# Reworking an 84-residue minibinder against a DUF2442 domain-containing protein

Target, DUF2442 domain-containing protein from a Betaproteobacteria bacterium (possibly one domain of it): MGLSLERMPRRARRRLGPVIEDCRAEADYSLWLLFEDGLEGCVYLGDLVEIGDFSAWRDVDRFLEVSVDPDTGVVQWEDGIRLDPRALYKDLAARVLAALH

Starting binder: SRESEEIVDEIMRYYRKAIRLMEEEGIPVSEAMSRYRENLEELARRRPKARQAVLLAKLLAAQDGGSIPEEELRRFLERVLARQ

The predicted pose of the binder on its target:
């Protein structure tokens, strides 16, 4: 029995933002991102080490251990830090556009 | 600078509105702040100098660990803008 098209999976609705294909943290506190639509580049996150839960990144080895949650698509660290891919996409897209002009 | 002060003031206005919304509706600060995502994005488009501060404010507000005290967030944003 086939699944009806009018019943969208909740996973699809839950992940309404851009999809990260790959990411890599660098020791300079840059986060390299590749999105499935081809947008690629780095965002600098080092300022965050001064504030809140991001102080865990004062040990840069903690920052280097990044992953993408396969269920939600969020960028996450074992210390409980989670970054919204939509915010990352918007910043990167704006900076790439500015660099072309 | 005056532009930097205006940027911080605008981000802090949205943050304070999100705090009120969180308290009134009983939602997490991350959801409350997401209601102002478009306003923050428009600020970053209008003022390229605001781009980094807007990014970091959005990332901070999305954490599940509760709200950051307003004065602490303001000082942080002031430092971010001073580095540019």
């Amino acid at each position: 029995m086939g699944l009806s098209l009018e019943r969208m999976p909740r996973r699809a609705r839950r992940r309404l933002g851009p999809v990260i294909e790959d990411c890599r943290a660098e020791a300079d506190y840059s986060l390299w991102l590749l999105f499935e639509d081809g947008l690629e580049g780095c965002v600098y996150l080092g300022d965050l080490v001064e504030i809140g839960d991001f102080s865990a990144w004062r040990d840069v080895d903690r920052f280097l251990e990044v992953s993408v949650d396969p269920d939600t698509g969020v960028v996450q660290w074992e210390d409980g830090i989670r970054l919204d891919p939509r915010a990352l996409y918007k910043d990167l897209a704006a900076r790439v556009l500015a660099a072309l002009h | 600078s005056r532009e930097s002060e205006e940027i911080v003031d605008e981000i802090m206005r949205y943050y304070r509105k999100a705090i009120r919304l969180m308290e009134e509706e009983g939602i997490p600060v991350s959801e409350a702040m997401s209601r102002y995502r478009e306003n923050l994005e428009e600020l970053a488009r209008r003022r390229p100098k605001a781009r980094q501060a807007v990014l970091l404010a959005k990332l901070l507000a999305a954490q599940d660990g509760g709200s950051i005290p307003e004065e602490e967030l303001r000082r942080f944003l002031e430092r971010v803008l001073a580095r540019q």

The binder uses three helices here. On the target, the site runs from strand residues Val43 and Tyr44 through a short helix (Gly46 to Glu50) to Ile51 and Phe54, then across the strand Gly80 to Leu83 and onto the helix carrying Arg86, Lys90 and Asp91.

In the starting model, binder Leu55, Leu56, Leu59 and Leu60 on helix 3 and Phe76 on helix 4 supply most of the greasy contact. Charged binder residues surround them: Glu41 lies against target Lys90, while Arg79 and Arg83 pair with target acids. The structures and the binding effects described here are all computed; nothing has been measured.

## Arg37→Tyr + Leu56→Glu + Val80→Ile

Introduced into this binder, Arg37→Tyr + Leu56→Glu + Val80→Ile is a large setback for predicted binding, so the starting design stays the best so far. Leu56, on helix 3, originally covers target Asp47 and Leu48; Glu56 ends up by Leu100 and His101 instead. Tyr37 trades Arg86 for Tyr89, and Ile80 loses Val80's contact with Asp47. The whole pose shifts, and Arg79 and Arg83 lose their salt bridges to Glu50. Putting a charge where a greasy side chain sat probably hurts, but the three changes can't be separated.

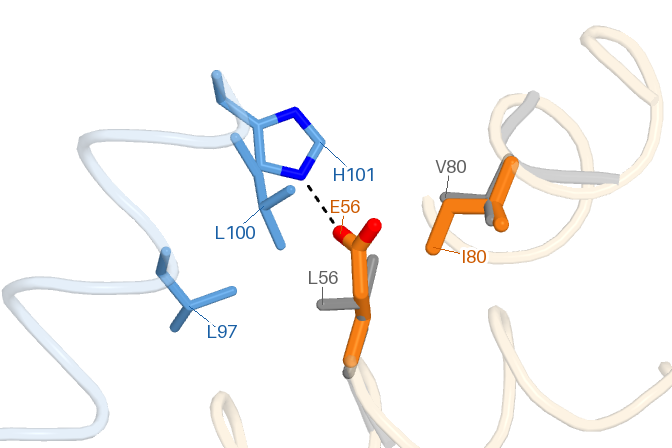
Leu56→Glu and Val80→Ile with target Leu97, Leu100 and His101, the old binder laid onto the new pose; old side chains are gray, new ones orange and target residues blue. Dashes in these pictures mark polar contacts in a single prediction; a bond that most other predictions lack is treated as absent in the text.

## Glu41→Asp + Arg51→Leu + Phe76→Tyr

Under Glu41→Asp + Arg51→Leu + Phe76→Tyr, the predicted affinity of this binder moves sharply downward, and the starting design is kept. Phe76, on helix 4, begins against target Asp47, Leu48 and Ile51. Tyr76 leaves all three for His101, where it forms a hydrogen bond. Asp41 no longer reaches Lys90, and Leu51 loses the slight contacts Arg51 had along the Asp91 to Ala98 stretch. Tyrosine's added polarity may suit the greasy patch less well, though any of the three could be responsible.

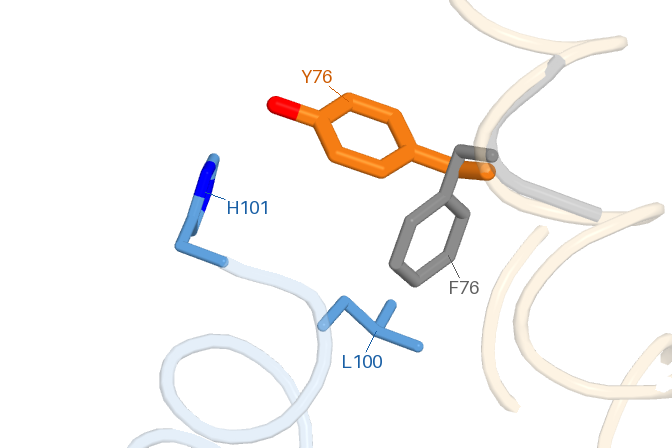
Phe76→Tyr with target Leu100 and His101, the old binder laid onto the new pose.

## Glu41→Lys

For Glu41→Lys alone, the predicted affinity flag reads DOWN, by a wide margin, so Glu41 stays. This residue sits on helix 2, where the glutamate rests against target Lys90. Lys41 has no steady contact with the target. The likely reason is charge: a positive side chain replaces a negative one beside a positive target residue. As a single substitution, this ties the predicted loss directly to position 41.

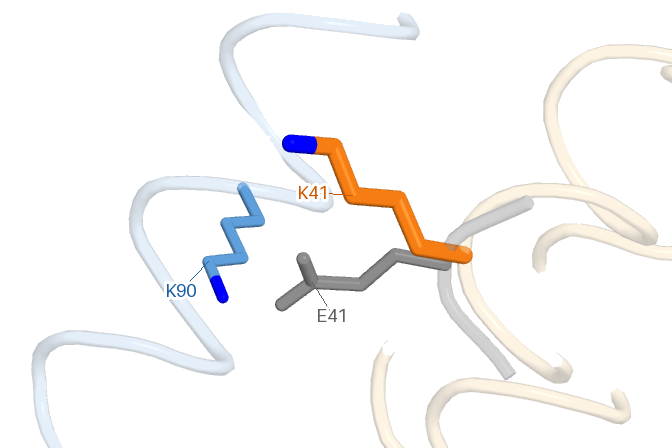
Glu41→Lys beside target Lys90.

## Arg37→Gln + Leu60→Gln + Arg79→Lys

Introduced into this binder, Arg37→Gln + Leu60→Gln + Arg79→Lys is a large setback for predicted binding, and none of it is carried forward. In the best design so far, Leu60 on helix 3 fills in against target Leu48, Ile51 and Phe54, Arg37 lies on Arg86, and Arg79 pairs with Glu50. The model finds no trustworthy placement for this candidate, so its new contacts can't be read. A polar glutamine among three greasy target residues is a plausible culprit, but an unproven one.

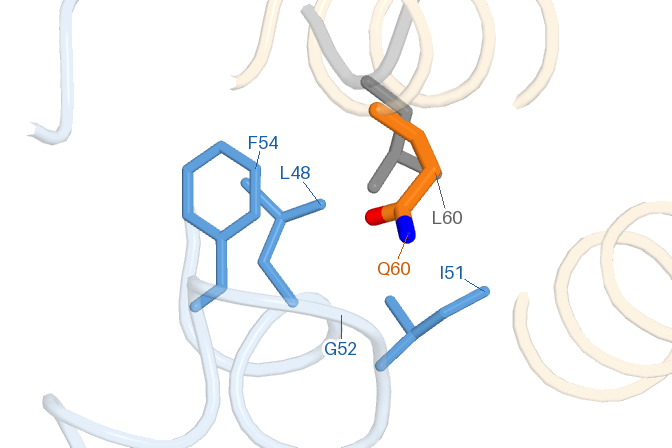
Leu60→Gln near target Leu48, Ile51, Gly52 and Phe54, the variant laid onto the earlier design's pose.

## Gln52→Arg

Under Gln52→Arg, the predicted affinity of this binder moves upward, and this candidate becomes the best design so far. Gln52, on helix 3, makes one contact, a side-chain hydrogen bond to the backbone of target Tyr44. Arg52 keeps that bond, lies against Tyr44 as well, and forms a salt bridge with Asp47. Nearby, binder Glu41 now pairs with Lys90 and Arg51 with Asp91, while Lys58 loses its contact with Ala87. The larger side chain probably helps by covering more of Tyr44, with the charge pairing as a possible extra.

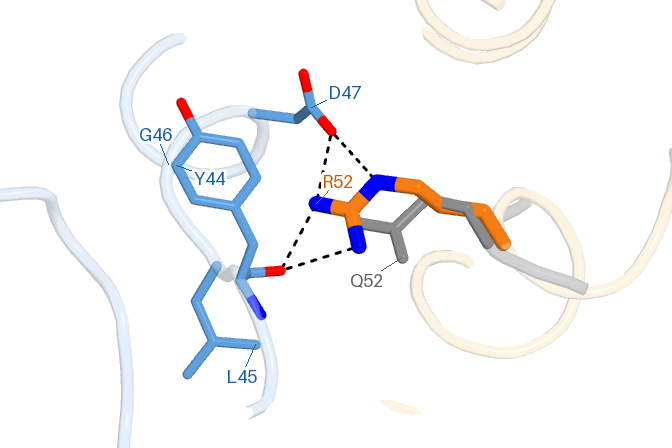
Gln52→Arg with target Tyr44, Leu45, Gly46 and Asp47.

## Glu41→Phe + Glu72→Met + Phe76→Leu

For Glu41→Phe + Glu72→Met + Phe76→Leu, the predicted affinity flag reads DOWN, again by a wide margin, and the Arg52 design remains the reference. Before the change, Glu41 is paired with target Lys90, Glu72 touches Ile51, and Phe76 covers Asp47, Leu48 and Ile51. No reliable pose emerges for the candidate, so what replaces these contacts is unknown. Phe41 cannot pair with a lysine by charge, which may contribute, but the trial doesn't divide the loss among its three substitutions.

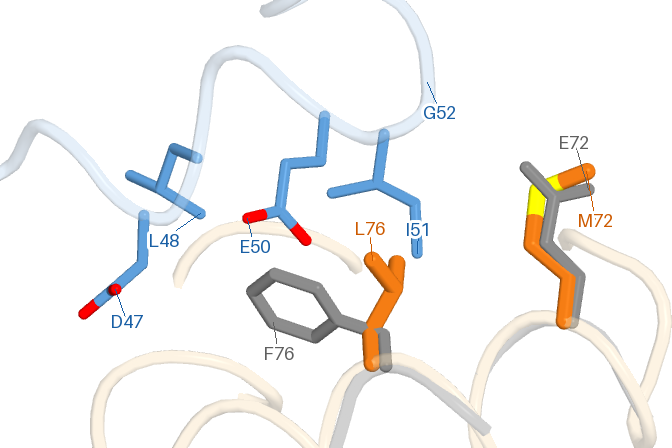
Phe76→Leu and Glu72→Met near target Asp47, Leu48, Glu50, Ile51 and Gly52, the variant laid onto the earlier design's pose.

## Arg51→Met + Arg52→Gln + Leu59→Glu

Introduced into this binder, Arg51→Met + Arg52→Gln + Leu59→Glu is a large setback for predicted binding, so Arg51, Arg52 and Leu59 all stay. All three sit on helix 3. Arg51 pairs with target Asp91 despite having Arg95 close by, Arg52 holds Tyr44 and Asp47, and Leu59 rests on Leu83. The model can't place this candidate with confidence. Glu59 would put a charge where leucine met leucine, a reasonable suspect, yet both arginines are lost at the same time.

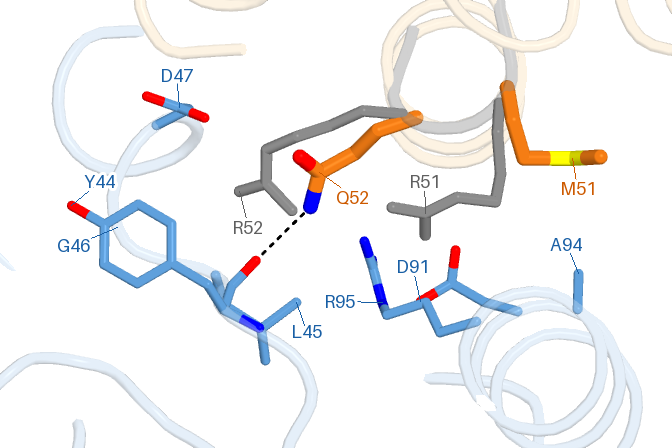
Arg52→Gln and Arg51→Met with target Tyr44, Leu45, Gly46, Asp47, Asp91, Ala94 and Arg95.

## Ser34→Asp + Leu60→Ile + Ala61→Gly

Under Ser34→Asp + Leu60→Ile + Ala61→Gly, the predicted affinity of this binder moves upward, and all three join Arg52 in the best design so far. Ser34, on helix 2, touches nothing steadily; Asp34 forms a salt bridge with target Arg86, although Asp84, another acid, is close. Ile60 keeps Leu48 and Ile51 but gives up Phe54. Position 61 makes no steady contact before or after. Arg51 loses its pairing with Asp91, and Lys58 regains Ala87. The new charge pair may help, but the gain belongs to the set until something separates it.

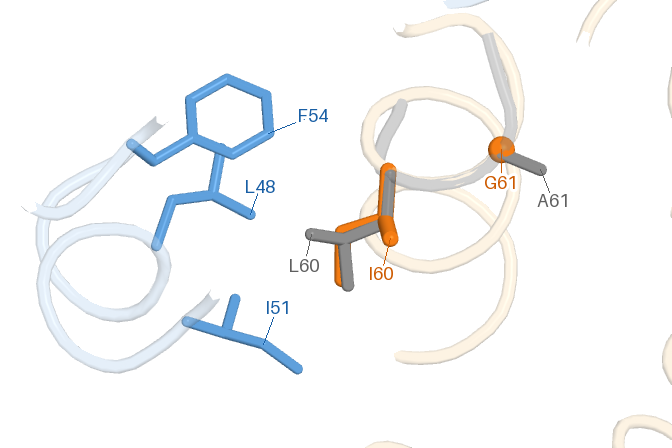
Leu60→Ile and Ala61→Gly with target Leu48, Ile51 and Phe54.

## Arg52→His + Leu55→Ile + Glu72→Asp

For Arg52→His + Leu55→Ile + Glu72→Asp, the predicted affinity flag reads DOWN, so the best design so far is unchanged. His52 makes only a hydrogen bond to target Asp47. Leu55, on helix 3, had covered Ala87 and Asp91; Ile55 holds neither. The shorter Asp72 only grazes Ile51. The pose moves too, and Asp34 swaps Arg86 for Lys90. Lost contact at position 55 is one possible reason, but it can't be isolated here.

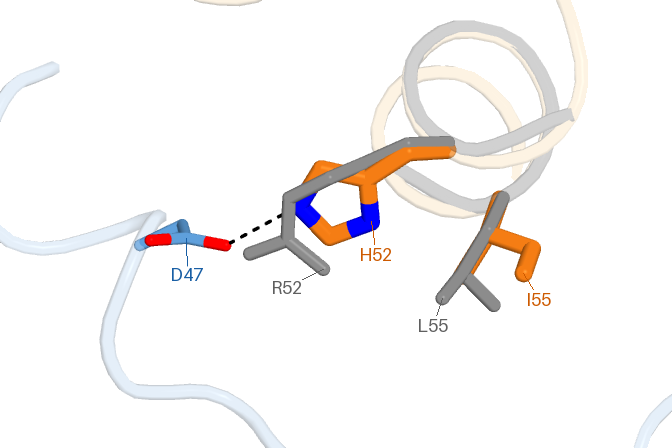
Arg52→His and Leu55→Ile near target Asp47, the old binder laid onto the new pose.

## Arg52→His + Leu59→Met + Arg83→Trp

Introduced into this binder, Arg52→His + Leu59→Met + Arg83→Trp is a large setback for predicted binding, and the earlier residues are retained. Arg83, near the end of helix 4, forms salt bridges with target Asp47 and Glu50. Trp83 still lies against both but carries no positive charge to pair with them, a likely cost. Met59 leaves Leu83 for Leu45, Leu88 and Asp91. The pose shifts, and Asp34 loses Arg86, so the blame remains shared.

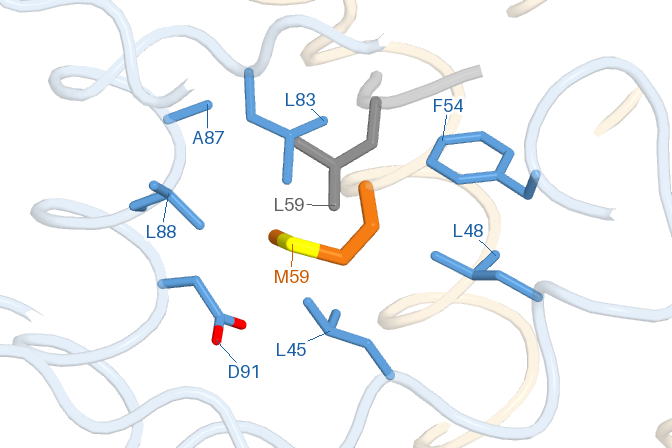
Leu59→Met with target Leu45, Leu48, Phe54, Leu83, Ala87, Leu88 and Asp91.

## Glu41→Trp + Leu55→Lys + Leu73→Met

Under Glu41→Trp + Leu55→Lys + Leu73→Met, the predicted affinity of this binder moves downward, and the best design so far stands. Trp41 has no steady contact where Glu41 lay on target Lys90. Lys55 gives up Ala87 and Asp91 and sits near Arg95, a clash of like charges that plausibly costs binding. Position 73 grazes Ile51 either way. The pose shifts and Asp34 again loses Arg86, so no one substitution can be singled out.

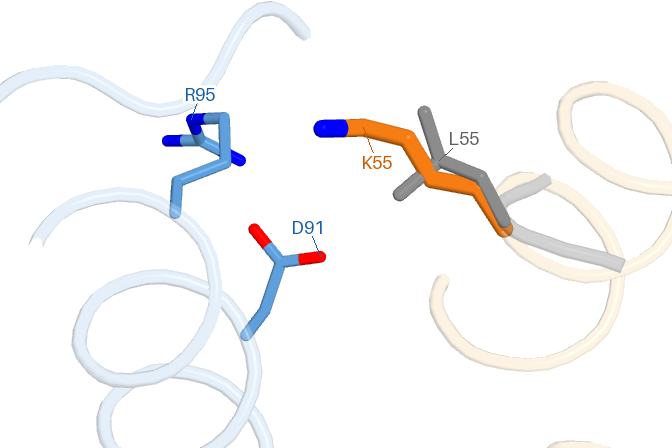
Leu55→Lys near target Asp91 and Arg95, the old binder laid onto the new pose.

## Arg52→Lys + Phe76→Val + Arg83→Phe

For Arg52→Lys + Phe76→Val + Arg83→Phe, the predicted affinity flag reads DOWN, by a wide margin, and nothing is carried forward. Lys52 keeps the salt bridge with target Asp47 but loses Tyr44. Val76 keeps only Ile51 from a set that included Asp47, Leu48 and Glu50. Phe83 touches nothing steadily, where Arg83 paired with two acids. Valine is much smaller than phenylalanine, which fits the thinner contact, but the pose also shifts and three positions change together.

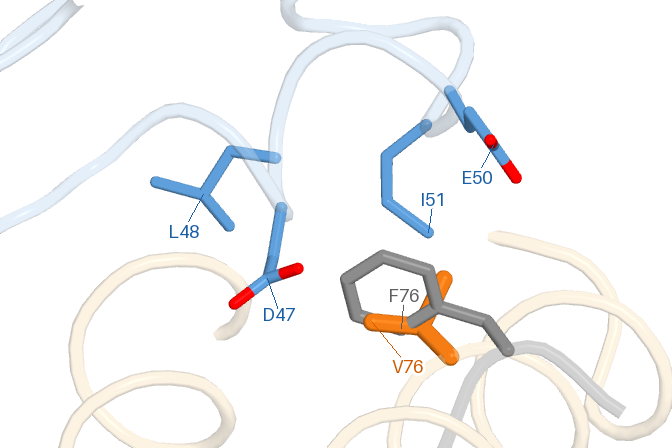
Phe76→Val with target Asp47, Leu48, Glu50 and Ile51.

## Arg52→His

Introduced into this binder on its own, Arg52→His is a neutral change for predicted binding, so Arg52 stays by default. His52 still lies against target Tyr44 and swaps the salt bridge with Asp47 for a hydrogen bond. Ile60 also picks up Phe54. Retained contact with Tyr44 may be what keeps the prediction level. The result also suggests that histidine was not the main problem in the two earlier sets containing it.

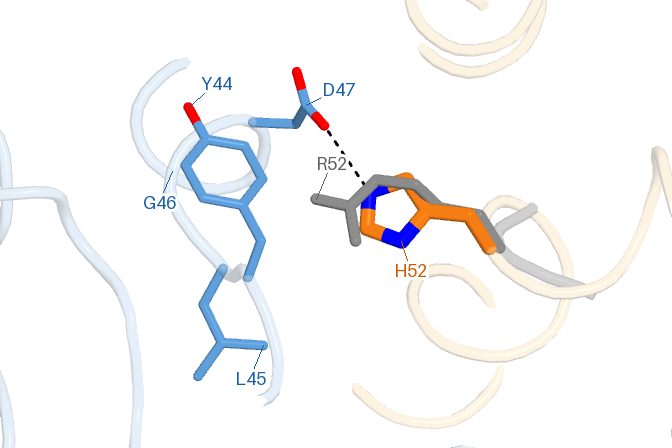
Arg52→His with target Tyr44, Leu45, Gly46 and Asp47.

## Arg52→Gln + Ile60→Ala + Phe76→Met

Under Arg52→Gln + Ile60→Ala + Phe76→Met, the predicted affinity of this binder moves sharply downward, and the best design so far is kept. The binder adopts a different pose altogether. Gln52 has no steady contact, Ala60 only grazes target Leu97, and Met76 sits on Leu97, Leu100 and His101 rather than on the patch from Asp47 to Ile51. Swapping phenylalanine for a flexible, non-aromatic side chain may loosen that anchor, though all three positions lose their original partners.

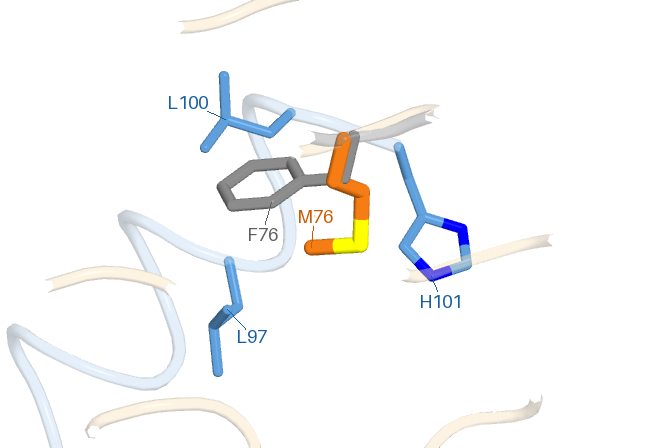
Phe76→Met with target Leu97, Leu100 and His101, the old binder laid onto the new pose.

## Asp34→Glu + Glu42→Asp + Ile60→Ala

For Asp34→Glu + Glu42→Asp + Ile60→Ala, the predicted affinity flag reads FLAT, and the existing residues are kept. Glu34 preserves both the salt bridge with target Arg86 and the closeness to Asp84, as expected from an unchanged charge. Position 42 has no steady contact in either version. Ala60 only lightly meets Leu48, Ile51 and Phe54, but Leu59 gains Leu48. The set is tolerated as a whole; offsetting effects within it can't be excluded.

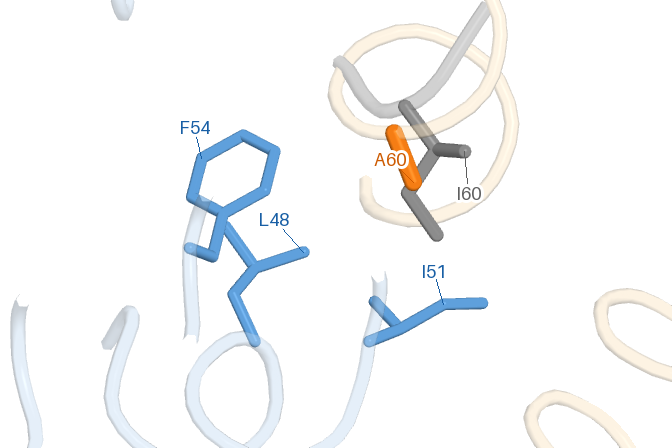
Ile60→Ala with target Leu48, Ile51 and Phe54.

## Arg52→Phe

Introduced into this binder, Arg52→Phe is a neutral change for predicted binding, and Arg52 remains. Phe52 gives up the hydrogen bond to the backbone of target Tyr44 and the salt bridge with Asp47, but still lies against Tyr44. Arg51 regains its pairing with Asp91, while Leu56 loses Asp47. Aromatic contact with Tyr44 probably makes up for the missing charge, which suggests that the salt bridge is not essential here.

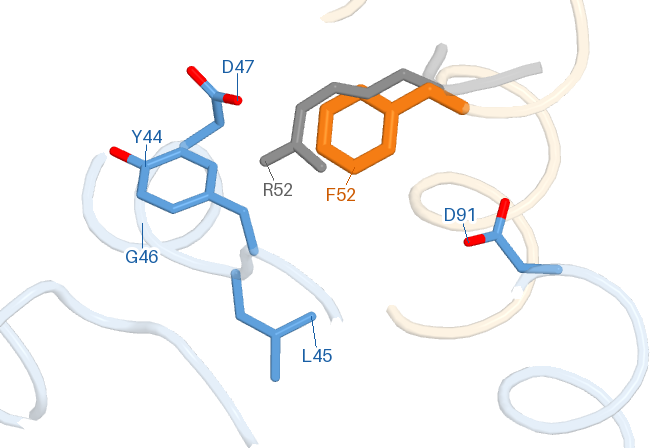
Arg52→Phe with target Tyr44, Leu45, Gly46, Asp47 and Asp91.

## Arg79→Ala

Under Arg79→Ala, the predicted affinity of this binder does not move, and Arg79 is retained. This helix 4 arginine pairs with target Glu50; Ala79 has no steady contact at all. Losing a salt bridge at no predicted cost suggests this one adds little, perhaps because Arg83 also pairs with Glu50.

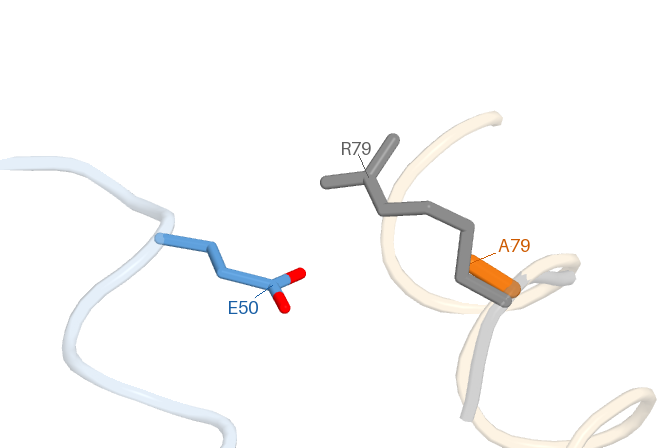
Arg79→Ala near target Glu50.

## Glu41→Asp + Leu55→Ile + Phe76→Leu

For Glu41→Asp + Leu55→Ile + Phe76→Leu, the predicted affinity flag reads DOWN, by a wide margin, and the best design so far is unchanged. Its Glu41 lies on target Lys90, its Leu55 on Ala87 and Asp91, and its Phe76 on Asp47, Leu48, Glu50 and Ile51. The model gives no dependable placement for the candidate. Each substitution is mild in chemical character, so the contacts don't explain the size of the drop.

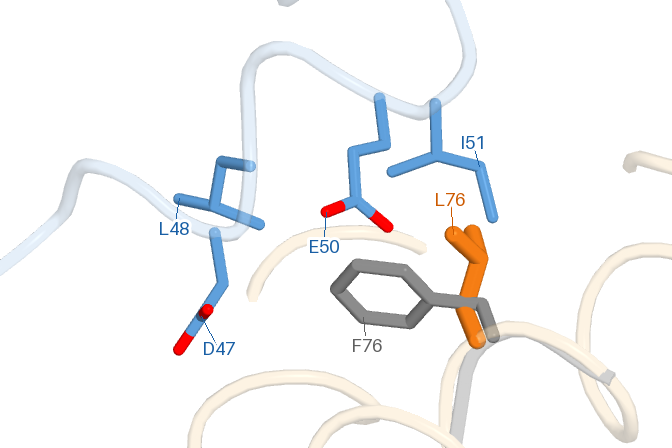
Phe76→Leu with target Asp47, Leu48, Glu50 and Ile51, the variant laid onto the earlier design's pose.

## The best design overall

The best design carries Gln52→Arg, Ser34→Asp, Leu60→Ile and Ala61→Gly, and is predicted to bind better than the start.

Final binder: SRESEEIVDEIMRYYRKAIRLMEEEGIPVSEAMDRYRENLEELARRRPKARRAVLLAKLIGAQDGGSIPEEELRRFLERVLARQ

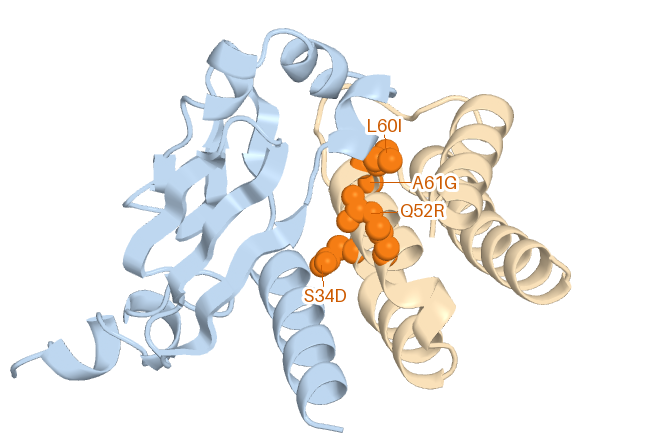
The whole final complex, with the target in pale blue, the binder in pale orange and the side chains that differ from the start as orange spheres.

## What this target wants from a binder

The predictions favor a greasy core flanked by matched charges. Phe76 is the anchor against target Leu48 and Ile51: Tyr, Leu, Val and Met all appear only in sets with large predicted losses, though never alone. Leu55, Leu56 and Leu59 look similar, with every replacement in a losing set, so keep them greasy and avoid charge there. Position 60 is more forgiving: Ile sits in an improved set and Ala in a neutral one, while Gln appears only in a losing one.

Position 41 wants glutamate facing target Lys90. Lysine there is the clearest single loss, and Asp, Phe and Trp fare no better in combination. Position 52 wants a side chain large enough to cover Tyr44; Arg improves on Gln, and His or Phe holds level with Arg. An acid at 34 can pair with Arg86, though its own share of the gain is untested.

Arg83 seems worth keeping beside Asp47 and Glu50, since both aromatic replacements sit in losing sets, whereas Arg79 looks dispensable. Above all, the predictions favor changing the core sparingly and matching charge to charge at the rim.